Scientist: An arginine projects from a helix of our target, a DUF1330 domain-containing protein from Pseudomonadota, and meets aspartates on a 93-residue minibinder.

The target sequence is MSPPRCYMIIIARLGDRQRFLDGYARAVPPLVEKFGGRYVIRGSGGRFLEGGWCDNPSALVSEWPSKAAALAFWNSPEYAEAKKLREGAGDFQVLLIEAA

The starting binder is SEEEEKERRKRAILFDKFYDLMFEYLEKSGREDDDDLLMNLFMHFVGFLFKIKSEEELEELFDKVKEKEGVNDKYFEEFKNKMIEKYKYLQSQ

Modelled complex:
Amino acid sequence: MSPPRCYMIIIARLGDRQRFLDGYARAVPPLVEKFGGRYVIRGSGGRFLEGGWCDNPSALVSEWPSKAAALAFWNSPEYAEAKKLREGAGDFQVLLIEAA
Amino acid sequence: SEEEEKERRKRAILFDKFYDLMFEYLEKSGREDDDDLLMNLFMHFVGFLFKIKSEEELEELFDKVKEKEGVNDKYFEEFKNKMIEKYKYLQSQ
Repeated sequence: MSPPRCYMIIIARLGDRQRFLDGYARAVPPLVEKFGGRYVIRGSGGRFLEGGWCDNPSALVSEWPSKAAALAFWNSPEYAEAKKLREGAGDFQVLLIEAA
Repeated sequence: SEEEEKERRKRAILFDKFYDLMFEYLEKSGREDDDDLLMNLFMHFVGFLFKIKSEEELEELFDKVKEKEGVNDKYFEEFKNKMIEKYKYLQSQ
């Protein structure tokens, strides 16, 4: 039996969109691909219907073949370097969750 | 494997070329400060460029984006054509 799929859910309030897009957003998708992930939900201009912490959030959900694969990406030296590019670009909530 | 790495590198090169051409398009079309268009272009293309299997699929993606974002100018056609040319080149390697 295959391990359950795992999802990385990112909700972000972006402050400096150009900085985010020139740096972090450019660096990360090739790493997600390399470590076996794929984006399944992408959106901007969102709206919290309840409990919101910001206006106009953006969201990305990536799907991973396993929790181990997602954590291999998250804990990689390559992602650690890419993550530095995110500093000052916004506020991020990142949730990792296995499907039932 | 060497073949998996080669294909992954081609997809990464295509994505990097997309990024250069996206910013070029915004500059040429006079929309370099249109943050909503920039973000929407990124969101339309991120992920899909790693799954494109043919020129036709890439052309379809550009045509959908053209309609959804209302970008029917010559610079967007240039952007599309350069991407298709790059895709074809990478597939020949």

How should I read the effects of its mutations?

Colleague: Every gain, loss or lack of change is a computed estimate rather than a measurement, and so is every structure.

Scientist: The first trial is V46E, in the loop after the binder's second helix. What happens?

Colleague: Predicted affinity falls. Valine rests against target P29, Y39 and R42. Glutamate forms a salt bridge with R42 but loses Y39, and binder F48 loses touch with R42. The charge probably does not repay the lost nonpolar packing.

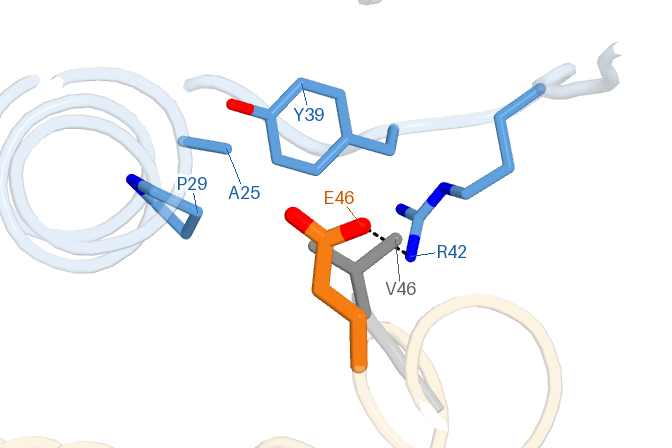
V46E beside target A25, P29, Y39 and R42, with the old side chain gray, the new one orange and target residues blue. In every panel, a dashed line is a polar contact in that particular model; some don't hold up in repeat predictions, and the text doesn't count them.

Scientist: What about E32Q, in the loop between the first and second helices?

Colleague: It is predicted to be harmless, with no gain, so it is not kept. Either residue makes a backbone hydrogen bond to target Q18, which should not require a charged side chain.

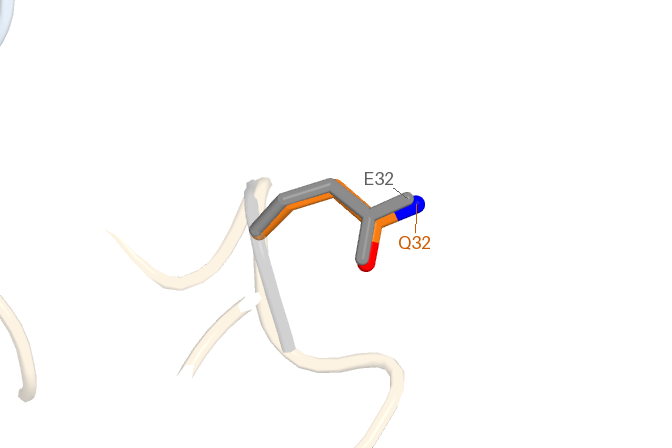
E32Q, with no target residue near enough to be drawn.

Scientist: And L38I, in the second helix?

Colleague: It scores below the current lead, still the starting design. Both side chains touch target L21, so the contacts do not explain the drop. Isoleucine branches next to the backbone, which may suit this helix less well.

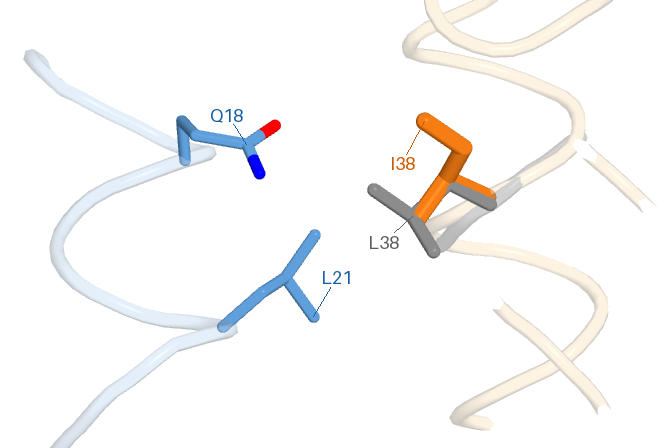
L38I with target Q18 and L21.

Scientist: How does V46Y fare?

Colleague: It is computed to be unfavorable. Tyrosine keeps valine's partners, reaches target A25 and L60, and hydrogen-bonds to target Y39 and R42. The contacts alone would suggest a gain, but fitting so large a ring may carry a cost.

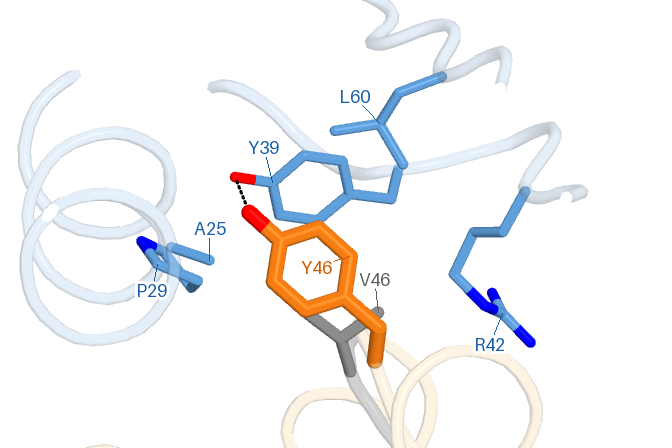
V46Y among target A25, P29, Y39, R42 and L60.

Scientist: What does F15M do in the first helix?

Colleague: Predicted affinity decreases. Phenylalanine lies against target R26, P29 and P30, whereas methionine finds no lasting partner, and binder Y19 shifts away from target L21. Aromatic faces stack well on prolines, and a flexible chain seems a poor substitute.

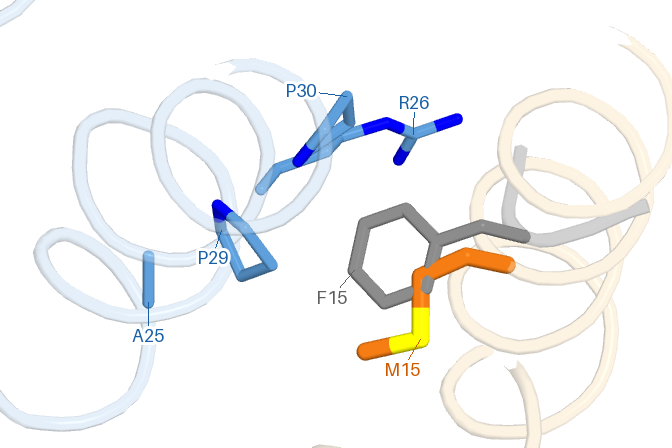
F15M with target A25, R26, P29 and P30.

Scientist: And L38A?

Colleague: Predicted affinity rises, and this becomes the current lead. Alanine only grazes target L21, which leucine pressed against, but binder Y19 now reaches target A25, and binder M39 reaches target F20. Removing bulk may let these neighbors settle closer.

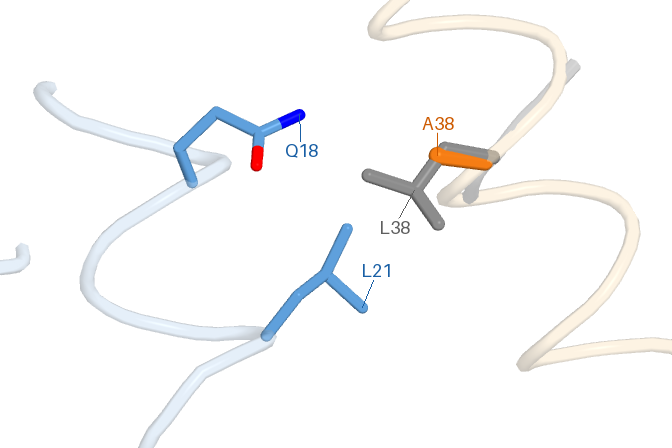
L38A with target Q18 and L21.

Scientist: With A38 in place, what comes of F15I?

Colleague: It is predicted to be very harmful. The ring's contacts with target R26, P29 and P30 vanish, and binder Y19 loses its packing on target L21 and A25. Binder F23 picks up target L21 and D22 without making up the loss. Being hydrophobic is apparently not enough at position 15.

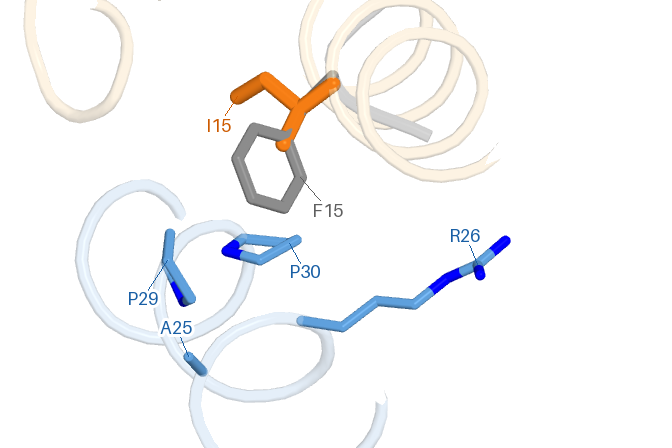
F15I with target A25, R26, P29 and P30.

Scientist: What about M39I, in the second helix?

Colleague: Predicted affinity holds about level, so methionine stays. Isoleucine covers the same target patch of L14, R17, F20 and L21, suggesting that either nonpolar shape fits. Elsewhere, binder F42 gains target P29, while binder D36 loses its salt bridge to target R17.

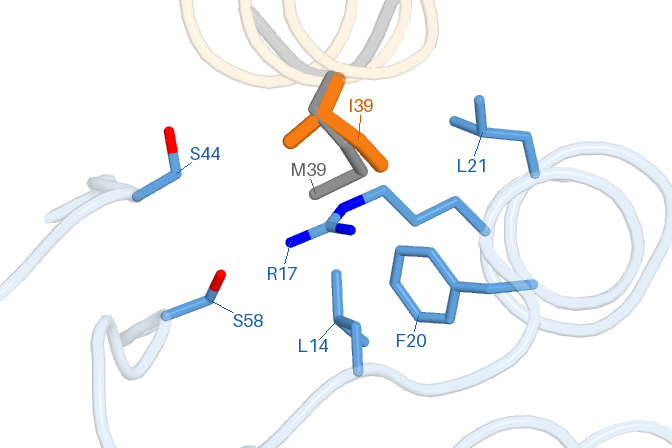
M39I among target L14, R17, F20, L21, S44 and S58.

Scientist: How does Y19R do, in the first helix?

Colleague: Predicted affinity falls sharply. Tyrosine touches target L21, A25 and R26 and hydrogen-bonds to the L21 backbone. Arginine pairs with target D22 but brings its positive charge beside R26. Repulsion may unsettle the helix, since binder R8, F15 and D16 also lose contacts.

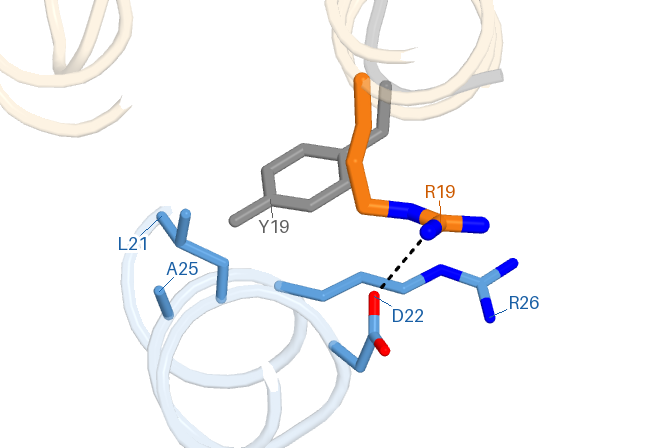
Y19R with target L21, D22, A25 and R26.

Scientist: And D35E, in the second helix?

Colleague: It is computed to be neutral and is not carried forward. Both acids lean on target R17, so the extra length seems to add nothing.

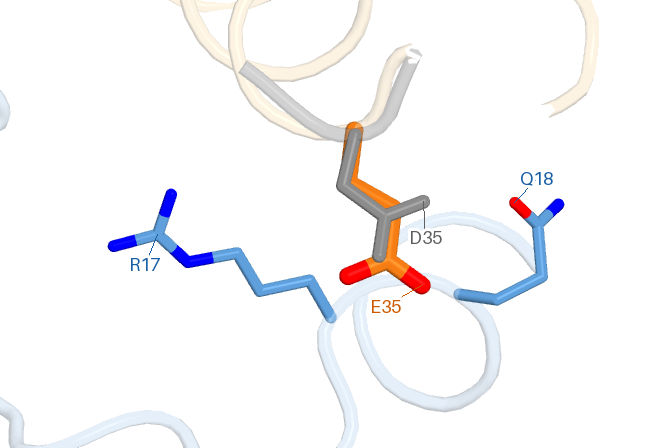
D35E with target R17 and Q18.

Scientist: What happens with F15G?

Colleague: It scores below the current lead. Glycine has no side chain to cover target R26, P29 and P30, and binder Y19 again leaves target L21. The drop is smaller than with isoleucine, a difference the contacts do not clearly explain.

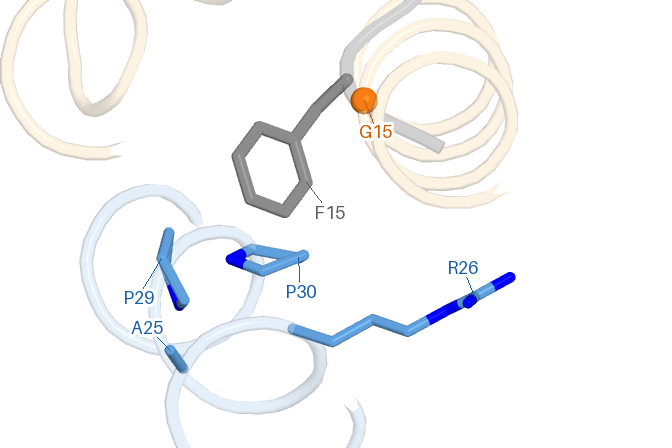
F15G with target A25, R26, P29 and P30.

Scientist: What about R11H, in the first helix?

Colleague: Predicted affinity is about unchanged, and arginine stays. Histidine gives up the salt bridge to target E33 and has no stable partner, while binder F42 gains target P29. That bridge appears dispensable.

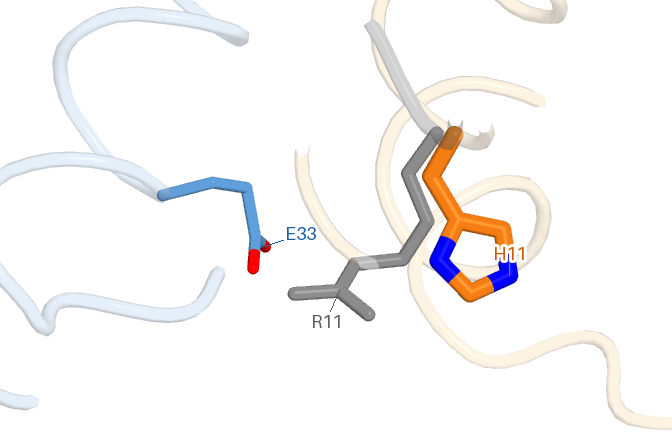
R11H with target E33.

Scientist: And F42H, in the second helix?

Colleague: The mutation is predicted to be harmless, but brings no gain and is set aside. Histidine's ring meets target L21 and A25 as phenylalanine's does. Binder Y19 loses those residues while binder F23 gains target L21 and D22, perhaps an even trade.

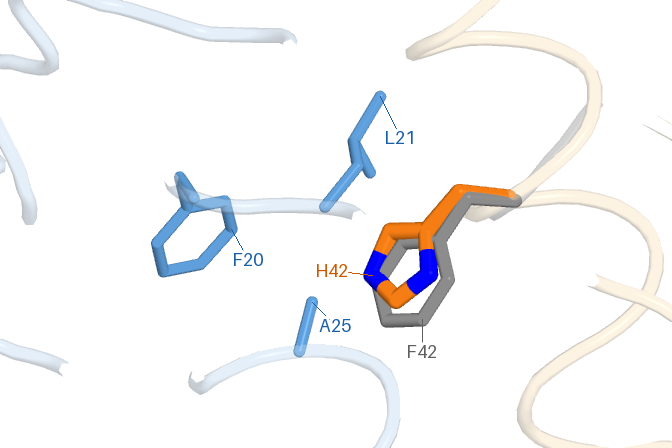
F42H with target F20, L21 and A25.

Scientist: How does F15W fare?

Colleague: It is computed to be favorable and joins A38 in the current lead. Tryptophan keeps an aromatic face on target P29 and P30, and its ring NH donates a hydrogen bond to the backbone of target R26, which phenylalanine cannot do. That plausibly outweighs the lost hydrogen bond between binder N40 and target S44.

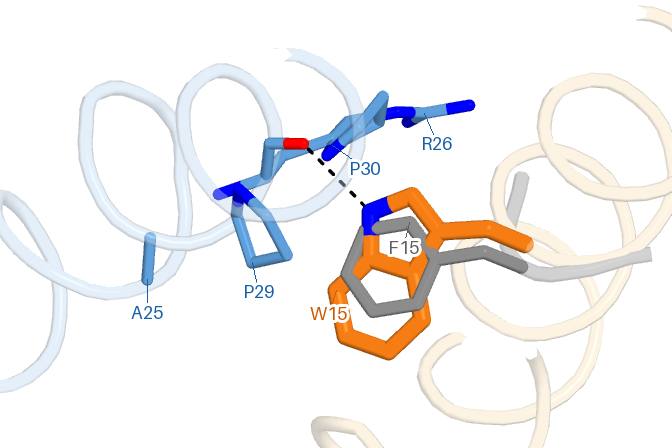
F15W with target A25, R26, P29 and P30.

Scientist: What does M43L do in the second helix?

Colleague: It scores level with the current lead, so methionine remains. Leucine preserves the backbone hydrogen bond to target R42 and the contact with G43, trading packing on target R42 and L60 for S44. This surface seems to accept either side chain.

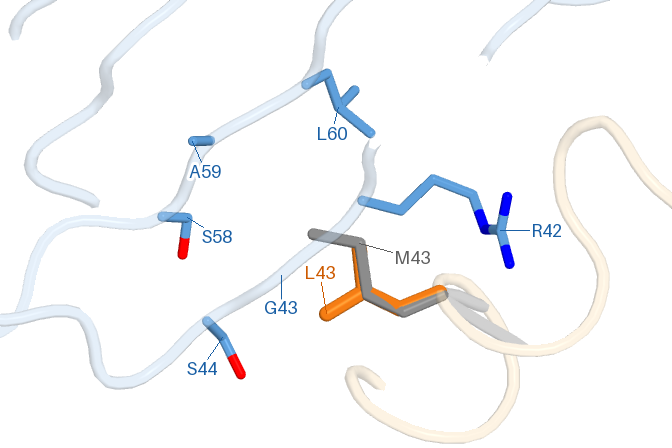
M43L among target R42, G43, S44, S58, A59 and L60.

Scientist: And F23I, in the first helix?

Colleague: Predicted affinity hardly moves, and the mutation is not kept. Phenylalanine only brushes target Q18, L21 and D22 here, and isoleucine only skims target R26, so there is probably little to lose.

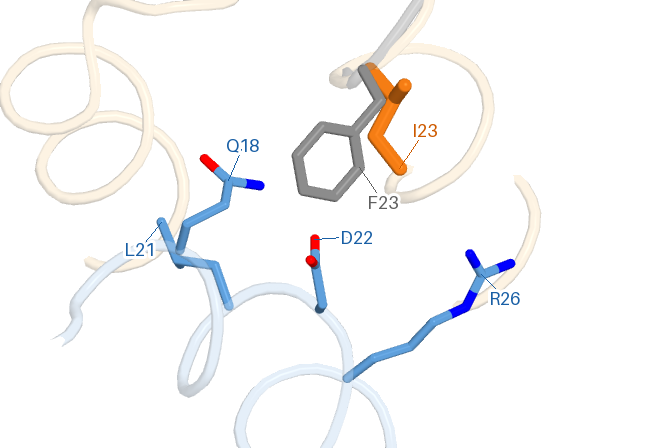
F23I with target Q18, L21, D22 and R26.

Scientist: What comes of Y19L?

Colleague: Predicted affinity increases, making this the current lead. Leucine stays against target R26 but gives up tyrosine's contacts with target L21 and A25. Meanwhile binder W15 adds packing on R26 and a hydrogen bond to the A25 backbone, and binder A12 reaches target P30, though binder F42 loses target F20. A smaller, uncharged neighbor may let the tryptophan seat better.

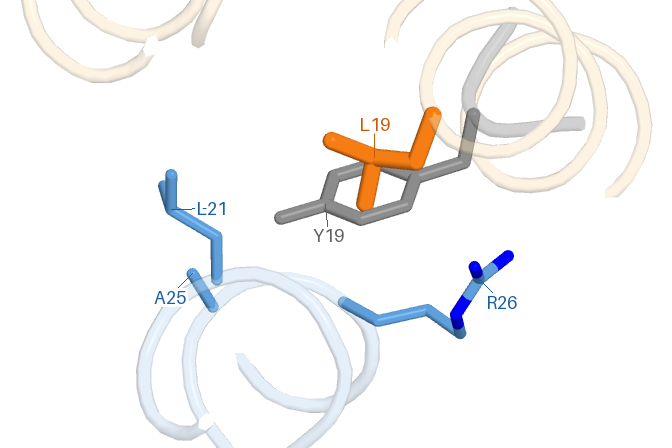
Y19L with target L21, A25 and R26.

Scientist: Which design is best overall?

Colleague: The one carrying L38A, F15W and Y19L. It scores far above the start, and its interface is predicted with confidence.

Its sequence is SEEEEKERRKRAILWDKFLDLMFEYLEKSGREDDDDLAMNLFMHFVGFLFKIKSEEELEELFDKVKEKEGVNDKYFEEFKNKMIEKYKYLQSQ

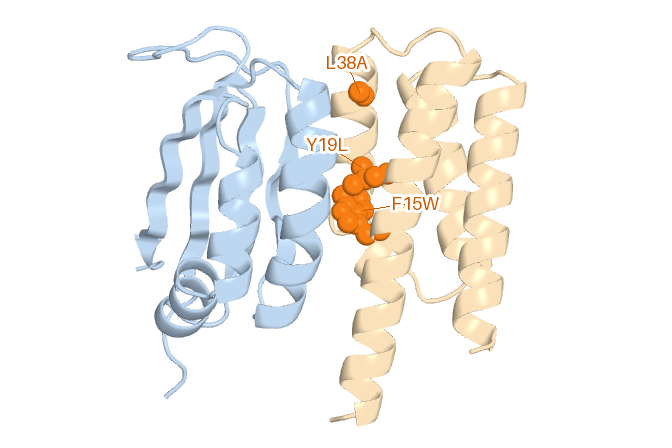
The final complex, with the target pale blue, the binder pale orange and the side chains from F15W, Y19L and L38A as orange spheres.

Scientist: So what does this target want from a binder?

Colleague: The predictions favor an aromatic ring at binder position 15 over target P29 and P30, with tryptophan the best tried. Alongside that tryptophan they prefer leucine at 19, against target R26, which also forms salt bridges with binder D16 and D20. They favor a small alanine at 38 and a compact valine at 46. Binder positions 39, 42 and 43 cover the target from L14 and L21 across to L60, and tolerate isoleucine, histidine and leucine respectively. The mutations tried at 11, 23, 32 and 35 matter little.

The predictions argue against losing the ring at 15, placing a positive charge at 19 beside target R26, using a bulky aliphatic residue at 38, or putting glutamate or tyrosine at 46, even when the mutation adds a salt bridge or hydrogen bond.